# Reading a minibinder's interface with a KH domain protein

The starting design is a helical, 94-residue minibinder set against a KH domain protein from Euryarchaeota.

Target: MEEYMETHVKIPLERIGVVIGKNGEVKKLMEEMGGVELKIGGEDGDVLIKYEAGDLNFLKVKDVLYAIGRGFSPERAIKLFEDDMLMCDTITLTKMTKHDMQRIKGRIIGRDGKMREYMENVTGTMISVYGKTISMIGYPEEINSVKKAIEMLIDGSPHETVYRYLDKEKIKLRRTDLVSQNK

Starting binder: SREARRRAEILDRIERFMIASGISPDDIADLMEKLAKVKDLPLAAYLAFQGGKGSYTLEDTFALIDASNNSPEDKAHLKEFIRAFFEALARARA

The two are predicted to dock like this:
């Protein structure tokens, strides 16, 4: 007797089309890579994940669905399947006015997207600013670095201070990669 | 040997995460000793990261370990590691 379990992920309604993808390609890929069946509700953004008991690959499917819901393209989100050590983390903007939230999001993106782009390049992460959240995909140590930079931006640190922090983190992250080659 | 290389990669990533999380060298040494007994390293890594970012309580991680296809002995090793990890993380954040 096969035993199946179910779990749910809520996706913003405007992102459901992205989750399905052209000709259902994204949905099909997630079902294949995760070993799950997806049932997508058209009216409330509910995605039902049906999976075999004991198989924990559905956790990656939940992470991918969540990432797409937080504004990541499917191409970026499905990288979570490619390496077990890639993770998605999220900062939720709470306890502030709508005006302050938009100002903070503007600081995180920066003029012409340059602050976000610099954070991504230095840390090797992907960053999505969507709704009330800032989401990051990367290896855990990279996420720790970029999350700190984002927290500094939220706390009002000058961009110059954040750039200096990131420059130090760039050196630290590069040294970690090079140490495996020393001796 | 492919398996041994992948295992070493995962151990390295978990250790880097512990360092980045501010866990003390003594606690890291203890945690790495416990990790050496863990067969399902990918699950250990996932639970440590989710615990580190606050997504899961210790109770949540135990429920997931119990739901996995690991042997009772392997589940015990996972729980031992995860409990120690949460304790070390709490010390680092105090």
């Amino acid at each position: 007797m096969e035993e199946y379990m179910e779990t749910h992920v809520k996706i913003p309604l405007e992102r459901i089309g992205v989750v399905i993808g052209k000709n259902g390609e994204v949905k099909k890929l997630m079902e294949e890579m995760g070993g799950v069946e997806l049932k997508i509700g058209g009216e409330d953004g509910d995605v039902l994940i049906k999976y075999e008991a004991g198989d924990l690959n559905f956790l990656k499917v939940k992470d991918v669905l969540y990432a797409i819901g937080r504004g990541f393209s499917p191409e970026r989100a499905i990288k979570l399947f490619e390496d077990d050590m890639l993770m998605c983390d999220t900062i939720t903007l709470t306890k502030m006015t709508k005006h302050d939230m938009q100002r903070i999001k503007g600081r995180i993106i920066g003029r012409d997207g340059k602050m976000r782009e610099y954070m991504e390049n230095v840390t090797g992460t992907m960053i999505s600013v969507y709704g009330k959240t800032i989401s990051m995909i990367g290896y855990p140590e990279e996420i720790n670095s970029v999350k700190k930079a984002i927290e500094m931006l939220i706390d009002g640190s000058p961009h110059e201070t954040v750039y200096r922090y990131l420059d130090k983190e760039k050196i630290k992250l590069r040294r970690t990669d090079l140490v495996s080659q020393n001796k | 040997s492919r398996e041994a290389r992948r295992r070493a990669e995962i151990l390295d990533r978990i250790e880097r995460f512990m360092i980045a999380s501010g866990i003390s060298p003594d606690d890291i040494a203890d945690l790495m000793e416990k990790l050496a007994k863990v067969k399902d390293l990918p699950l250990a890594a996932y639970l440590a990261f989710q615990g580190g970012k606050g997504s899961y309580t210790l109770e949540d991680t135990f429920a997931l370990i119990d739901a996995s296809n690991n042997s009772p002995e392997d589940k015990a090793h996972l729980k031992e590691f995860i409990r120690a990890f949460f304790e070390a993380l709490a010390r680092a954040r105090a």

The binder's helix 1 runs from the target's Asp83 and Met85 past Tyr139, Pro140 and Glu141 to Asn144. Helix 3 lays Tyr46 and Phe49 against the target's Met87, while helix 4 and the following loop cover the target's Gly54, Leu56 and Leu59.

All structures and binding effects here are model predictions, and experiments might disagree. Each mutant is made from, and compared with, the best design so far: the incumbent.

## Helix 1 near the target's Asn144 and Thr176

What does changing serine 21 to asparagine do?

Result: The mutant scores about level with the incumbent, which stays. Ser21 only grazes the target's Asn144, and Asn21 finds no lasting partner. The binder's Ala20 loses Asn144, while its Lys53 gains a salt bridge to the target's Asp89.

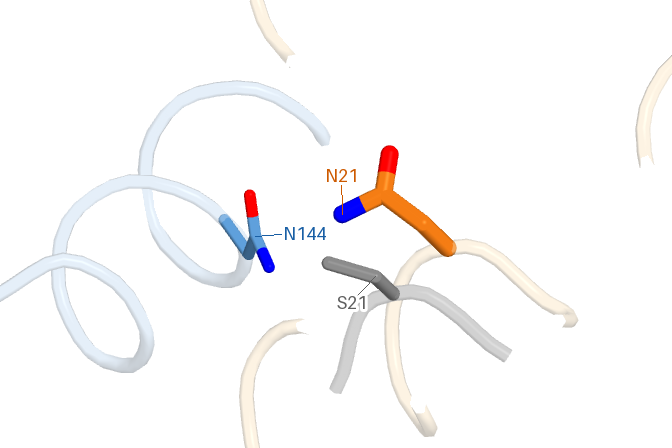
Serine 21 to asparagine near Asn144, with the old side chain gray, the new one orange and the target blue. Only one of the repeated predictions is pictured each time, with dashes for its possible hydrogen bonds; the text goes by what most predictions agree on, which may be fewer bonds.

How does arginine 16 to histidine fare?

Result: A predicted loss. Both side chains rest against the target's Thr176. The binder's Asp12 gains a hydrogen bond to the target's Ser180, but Ala20 slips off the target's Asn144. Histidine is shorter and mostly neutral, which may suit this acidic neighborhood less.

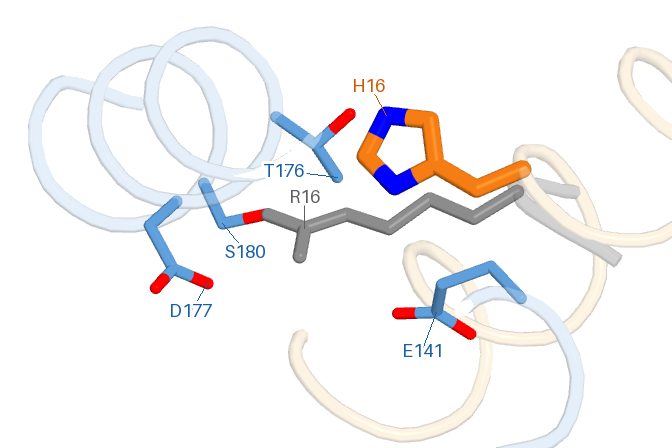
Arginine 16 to histidine, with the target's Glu141, Thr176, Asp177 and Ser180.

## Helix 4 and its loop

What about leucine 64 to serine?

Result: It scores below the incumbent. Leu64 sits against the target's Leu59, whereas Ser64 merely brushes the target's Leu56. A small polar side chain probably leaves this hydrophobic patch poorly covered.

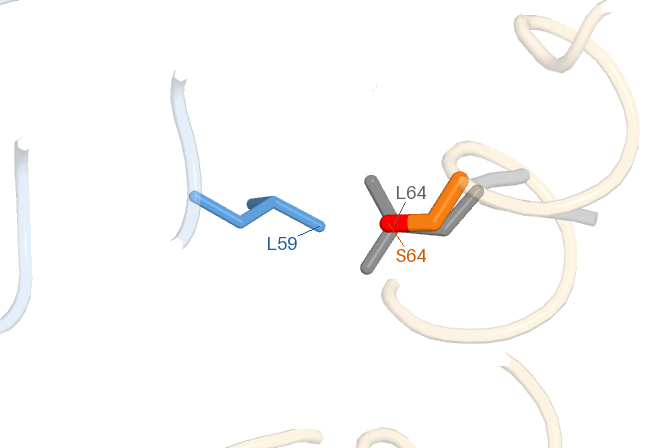
Leucine 64 to serine, beside the target's Leu59.

How does the loop take asparagine 69 to tyrosine?

Result: The edit is computed to be unfavorable. Asn69 hydrogen-bonds to the backbone of the target's Gly54; Tyr69 touches and bonds with both Gly54 and neighboring Ala53. However, the binder's Arg6 and Ala20 lose their target partners, Asp83 and Asn144. Accommodating the ring may shift the binder.

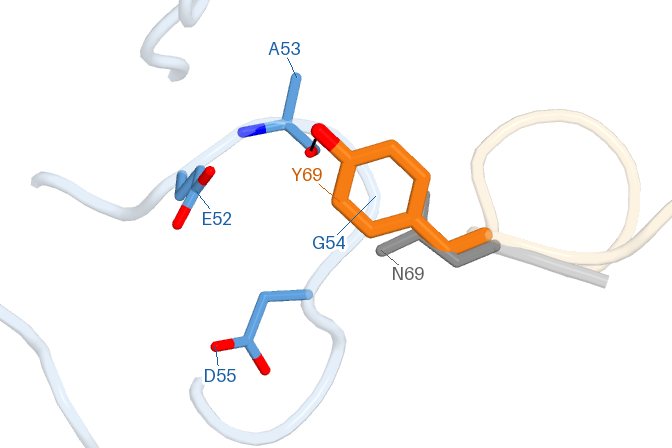
Asparagine 69 to tyrosine, with the target's Glu52 through Asp55.

## Across helices 1 and 3

What happens with arginine 16 to leucine?

Result: The mutant is inferior by the score. Leucine keeps the contact with the target's Thr176, so the contacts offer no explanation. Losing the positive charge is a plausible cause.

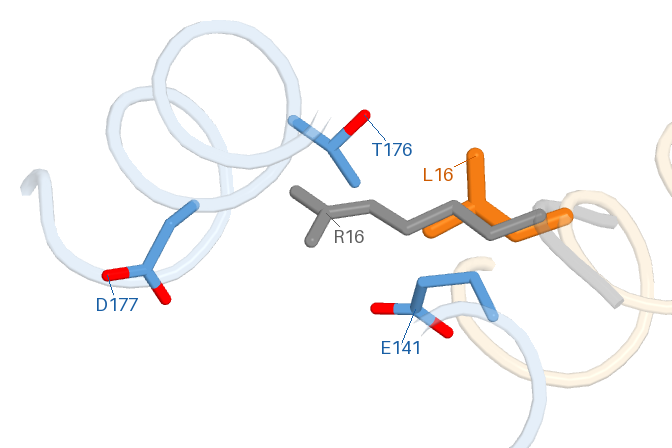
Arginine 16 to leucine, with the target's Glu141, Thr176 and Asp177.

Does glycine 51 to alanine matter?

Result: A large predicted gain, and this mutant becomes the incumbent. Neither residue makes steady contact with the target. Nearby on helix 3, though, Phe49 now reaches the target's Cys88 and Asp89, and Lys53 forms a salt bridge with that aspartate. Alanine favors helices much more than glycine does, so it may steady the helix that presents these side chains.

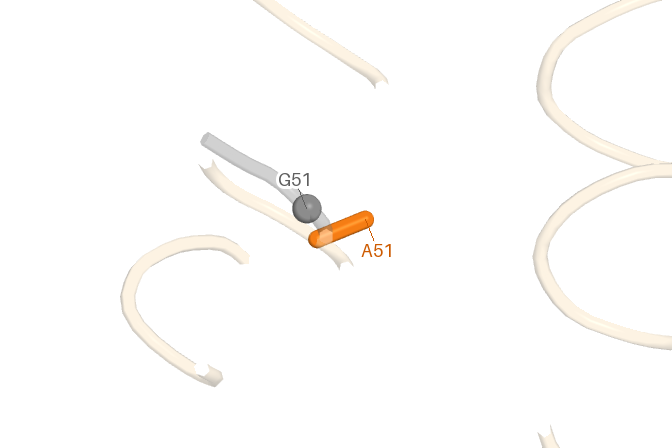
Glycine 51 to alanine, with no target residue close enough to draw.

Where does arginine 16 to lysine land?

Result: About even, so arginine stays. Lysine still lies against the target's Glu141 and Thr176, though the hydrogen bond to Thr176 goes, and the binder's Lys53 loses its packing against the target's Asp89. A long, positive side chain appears to be enough.

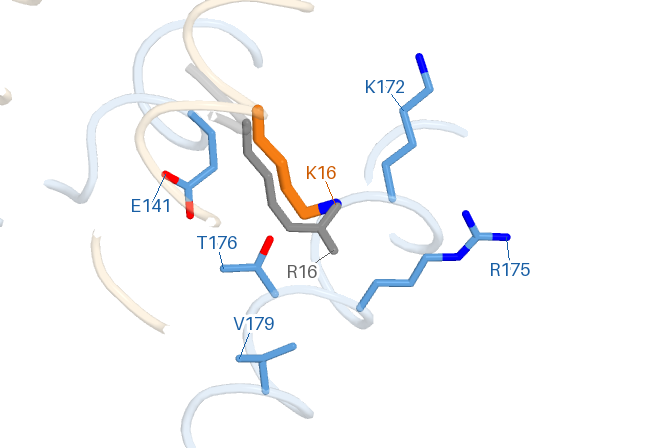
Arginine 16 to lysine, with target residues including Glu141 and Thr176.

What follows from arginine 13 to asparagine?

Result: The mutant scores far below the incumbent. Arg13 stretches across the target's Met85, Tyr139 and Glu141, forming a salt bridge with the last; Asn13 reaches only Met85. New interactions with the target's Asp177 and Ser180 elsewhere on helix 1 apparently cannot replace that coverage.

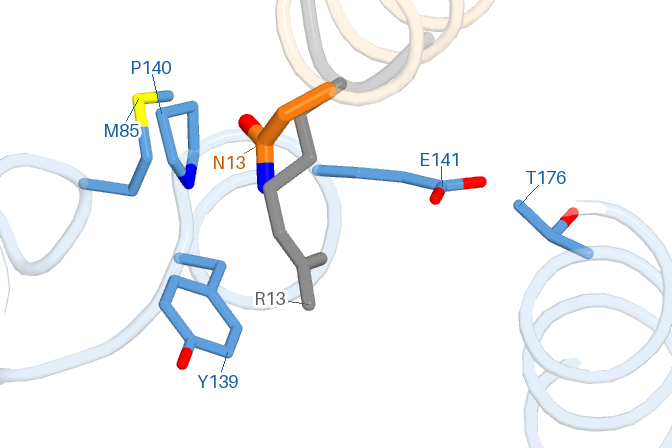
Arginine 13 to asparagine, with target residues including Met85, Tyr139 and Glu141.

## Around the target's Gly54 and Met85

What is the effect of asparagine 69 to alanine?

Result: Essentially no predicted change, and asparagine is retained. The side-chain hydrogen bond disappears, but Ala69 still nestles against the target's Gly54 and keeps the bond between their backbones. The side-chain bond therefore seems dispensable.

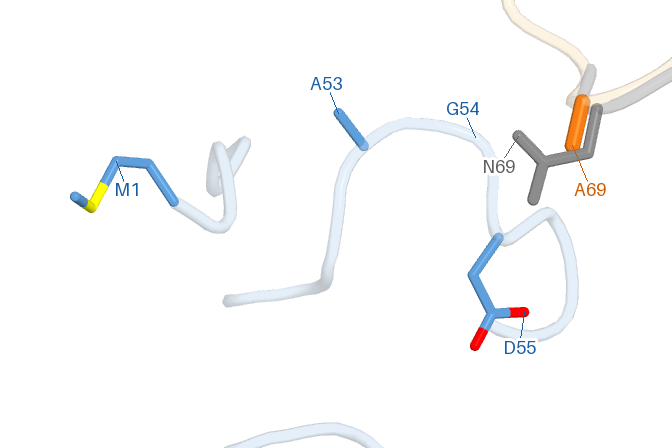
Asparagine 69 to alanine, with the target's Met1, Ala53, Gly54 and Asp55.

How does isoleucine 14 to threonine compare?

Result: It is superior by the score and joins Ala51 in the incumbent. Either residue at this helix 1 position only skims the target's Met85. Threonine is smaller and more polar, but the contacts do not reveal why it helps.

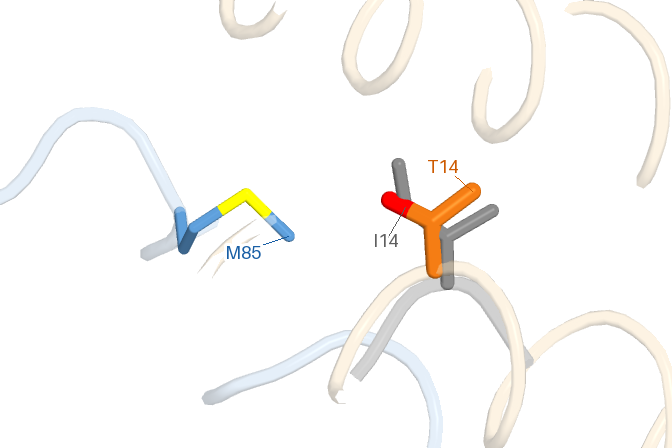
Isoleucine 14 to threonine, beside the target's Met85.

And arginine 13 to phenylalanine?

Result: A near tie, leaving the incumbent in place. The ring gives up the salt bridge with the target's Glu141 but still covers Met85 and Tyr139, and the binder's Tyr46 gains a hydrogen bond to the target's Asp63. Set beside the asparagine mutant, this suggests that broad packing matters more than charge at position 13.

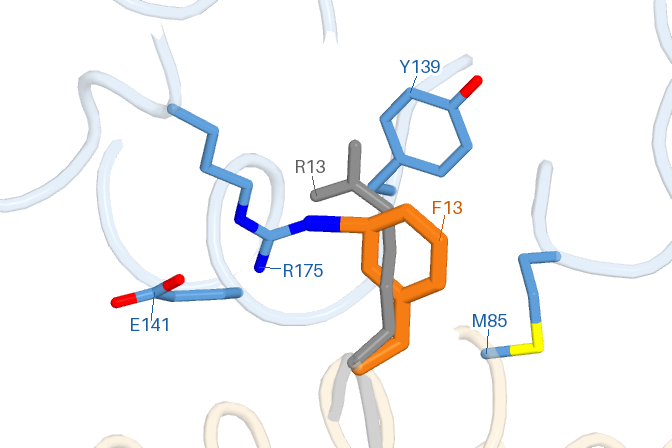
Arginine 13 to phenylalanine, with the target's Met85, Tyr139, Glu141 and Arg175.

## Facing the target's acidic residues

What comes of arginine 16 to tyrosine?

Result: A predicted loss, although tyrosine touches the same target residues, Glu141 and Thr176. Histidine, leucine and tyrosine all fall short where lysine holds level, which points to a preference for a flexible, positive side chain.

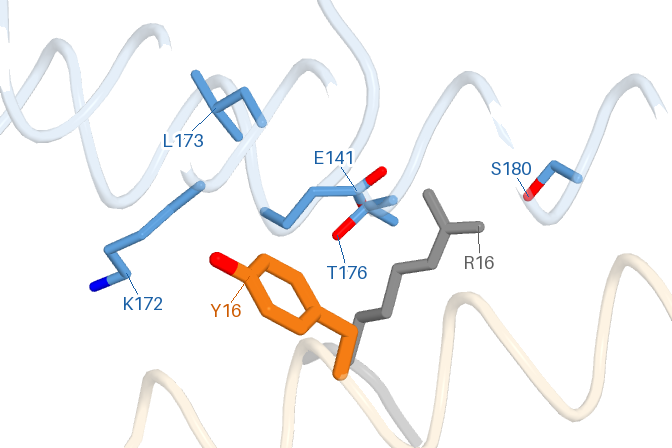
Arginine 16 to tyrosine, with target residues including Glu141 and Thr176.

What does proline 42 to lysine do in helix 3?

Result: The edit is computed to be roughly neutral and is not kept. Pro42 leans on the target's Asp84; lysine adds a salt bridge there and a hydrogen bond to the target's Asn57. Helix 1 also gains polar contacts, but the binder's Leu64 leaves the target's Leu59. These changes may cancel, and exposed polar pairs often contribute little because they compete with water.

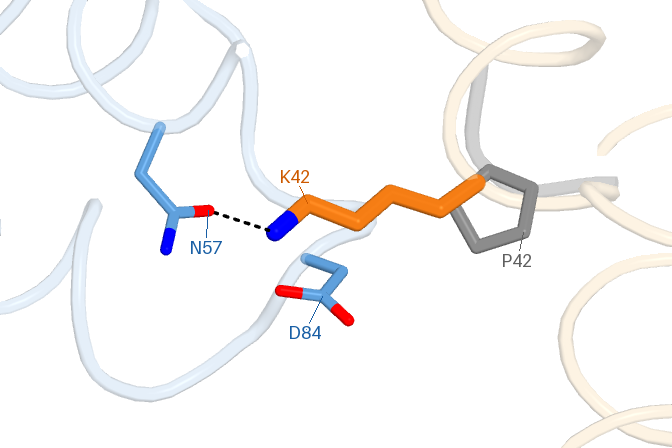
Proline 42 to lysine, with the target's Asn57 and Asp84.

How does arginine 6 to tyrosine turn out?

Result: It scores on a par with the incumbent, which stands. This helix 1 position trades a salt bridge with the target's Asp83 for a hydrogen bond to adjacent Asp84. The binder's Ala20 and Tyr46 also pick up the target's Glu141 and Asp63, respectively, with no clear net benefit.

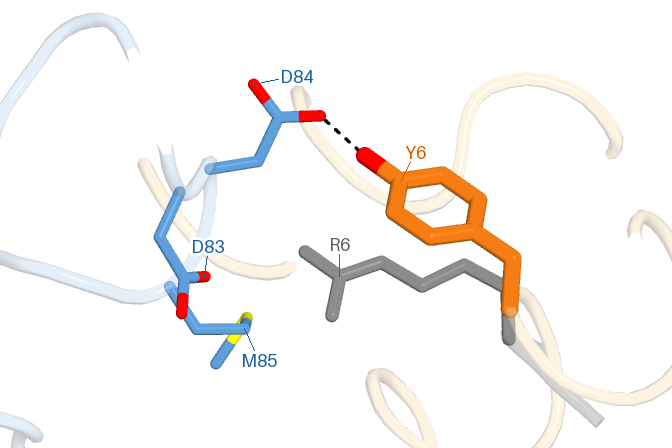
Arginine 6 to tyrosine, with the target's Asp83, Asp84 and Met85.

## The loop and the ends of helix 1

What happens with asparagine 69 to leucine?

Result: The mutant is inferior by the score. Leucine still touches the target's Gly54 but loses the hydrogen bonds to it, while the binder's Tyr46 gains one to the target's Asp63. Since alanine is tolerated and tyrosine loses despite hydrogen bonding, bulky hydrophobic groups may fit this loop poorly.

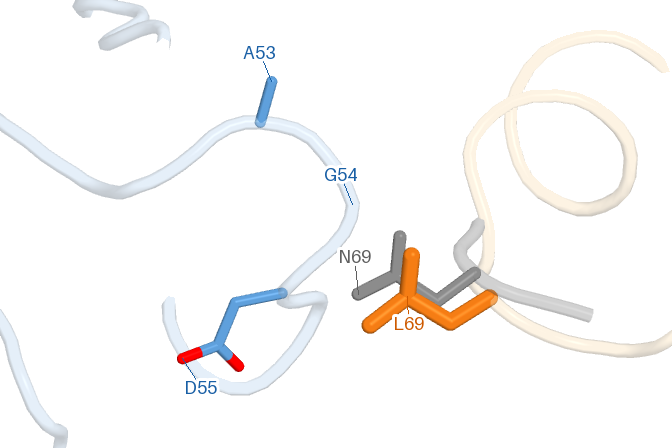
Asparagine 69 to leucine, with the target's Ala53, Gly54 and Asp55.

What about alanine 20 to serine?

Result: A predicted gain, carried forward into the incumbent. Serine keeps alanine's contact with the target's Asn144 and adds a hydrogen bond to it, as does the binder's Ser21. Arg16 gains a bond to the backbone of the target's Thr176, while Arg13 loses its salt bridge to the target's Glu141. A small hydroxyl group likely suits the Asn144 amide without crowding it.

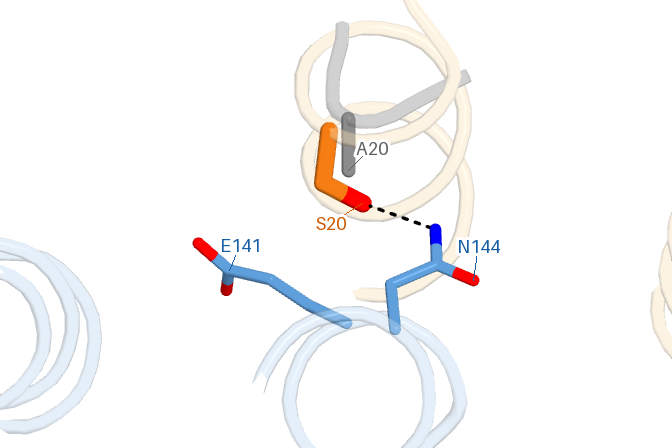
Alanine 20 to serine, with the target's Glu141 and Asn144.

Where does arginine 6 to valine land?

Result: About level, so the incumbent remains. Valine drops the salt bridge to the target's Asp83 and makes no lasting contact, while the binder's Tyr46 gains a hydrogen bond to the target's Asp63. As with tyrosine, the bridge looks expendable.

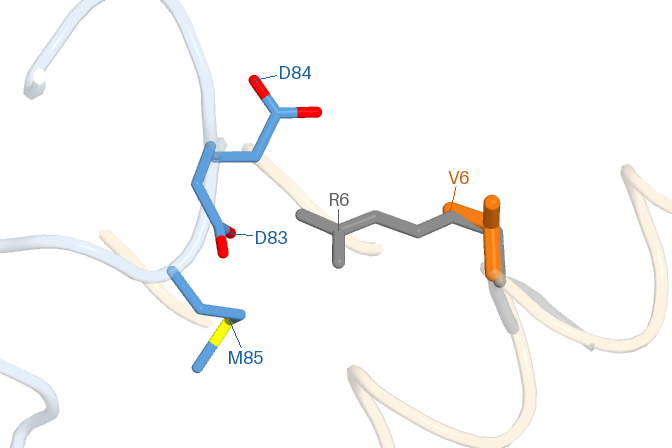
Arginine 6 to valine, with the target's Asp83, Asp84 and Met85.

## The whole interface

The best design combines glycine 51 to alanine, isoleucine 14 to threonine and alanine 20 to serine. It scores far above the start, and its interface is predicted with confidence.

Final binder: SREARRRAEILDRTERFMISSGISPDDIADLMEKLAKVKDLPLAAYLAFQAGKGSYTLEDTFALIDASNNSPEDKAHLKEFIRAFFEALARARA

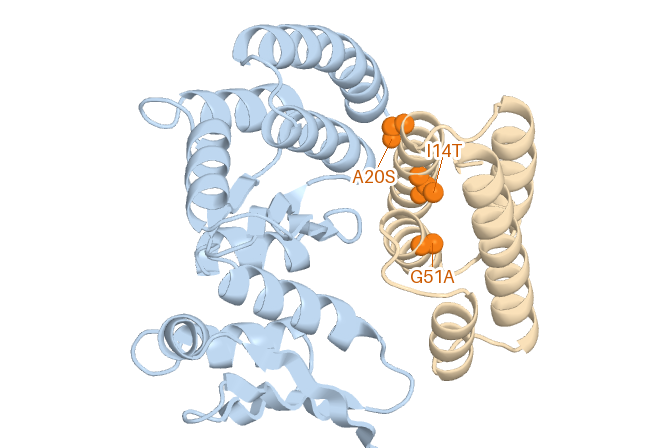
The final complex, with the target pale blue, the binder pale orange and side chains that differ from the start as orange spheres.

The predictions favor a binder that covers the target's hydrophobic patches. Binder position 13 calls for a large side chain, arginine or phenylalanine, across the target's Met85 and Tyr139, and Leu64 suits the target's Leu59. The binder's Phe17, Tyr46 and Phe49 also form much of the modelled interface, although no edit tests them.

Around these, the predictions prefer arginine or lysine at binder position 16, serine at 20 facing the target's Asn144, and a compact asparagine or alanine at 69. Behind the contact surface, they favor helix-friendly alanine at 51 and threonine at 14. Positions 6 and 42 tolerate the replacements tried. The choices to avoid are glycine at 51, short polar residues at 13 or 64, uncharged residues at 16 and bulky ones at 69.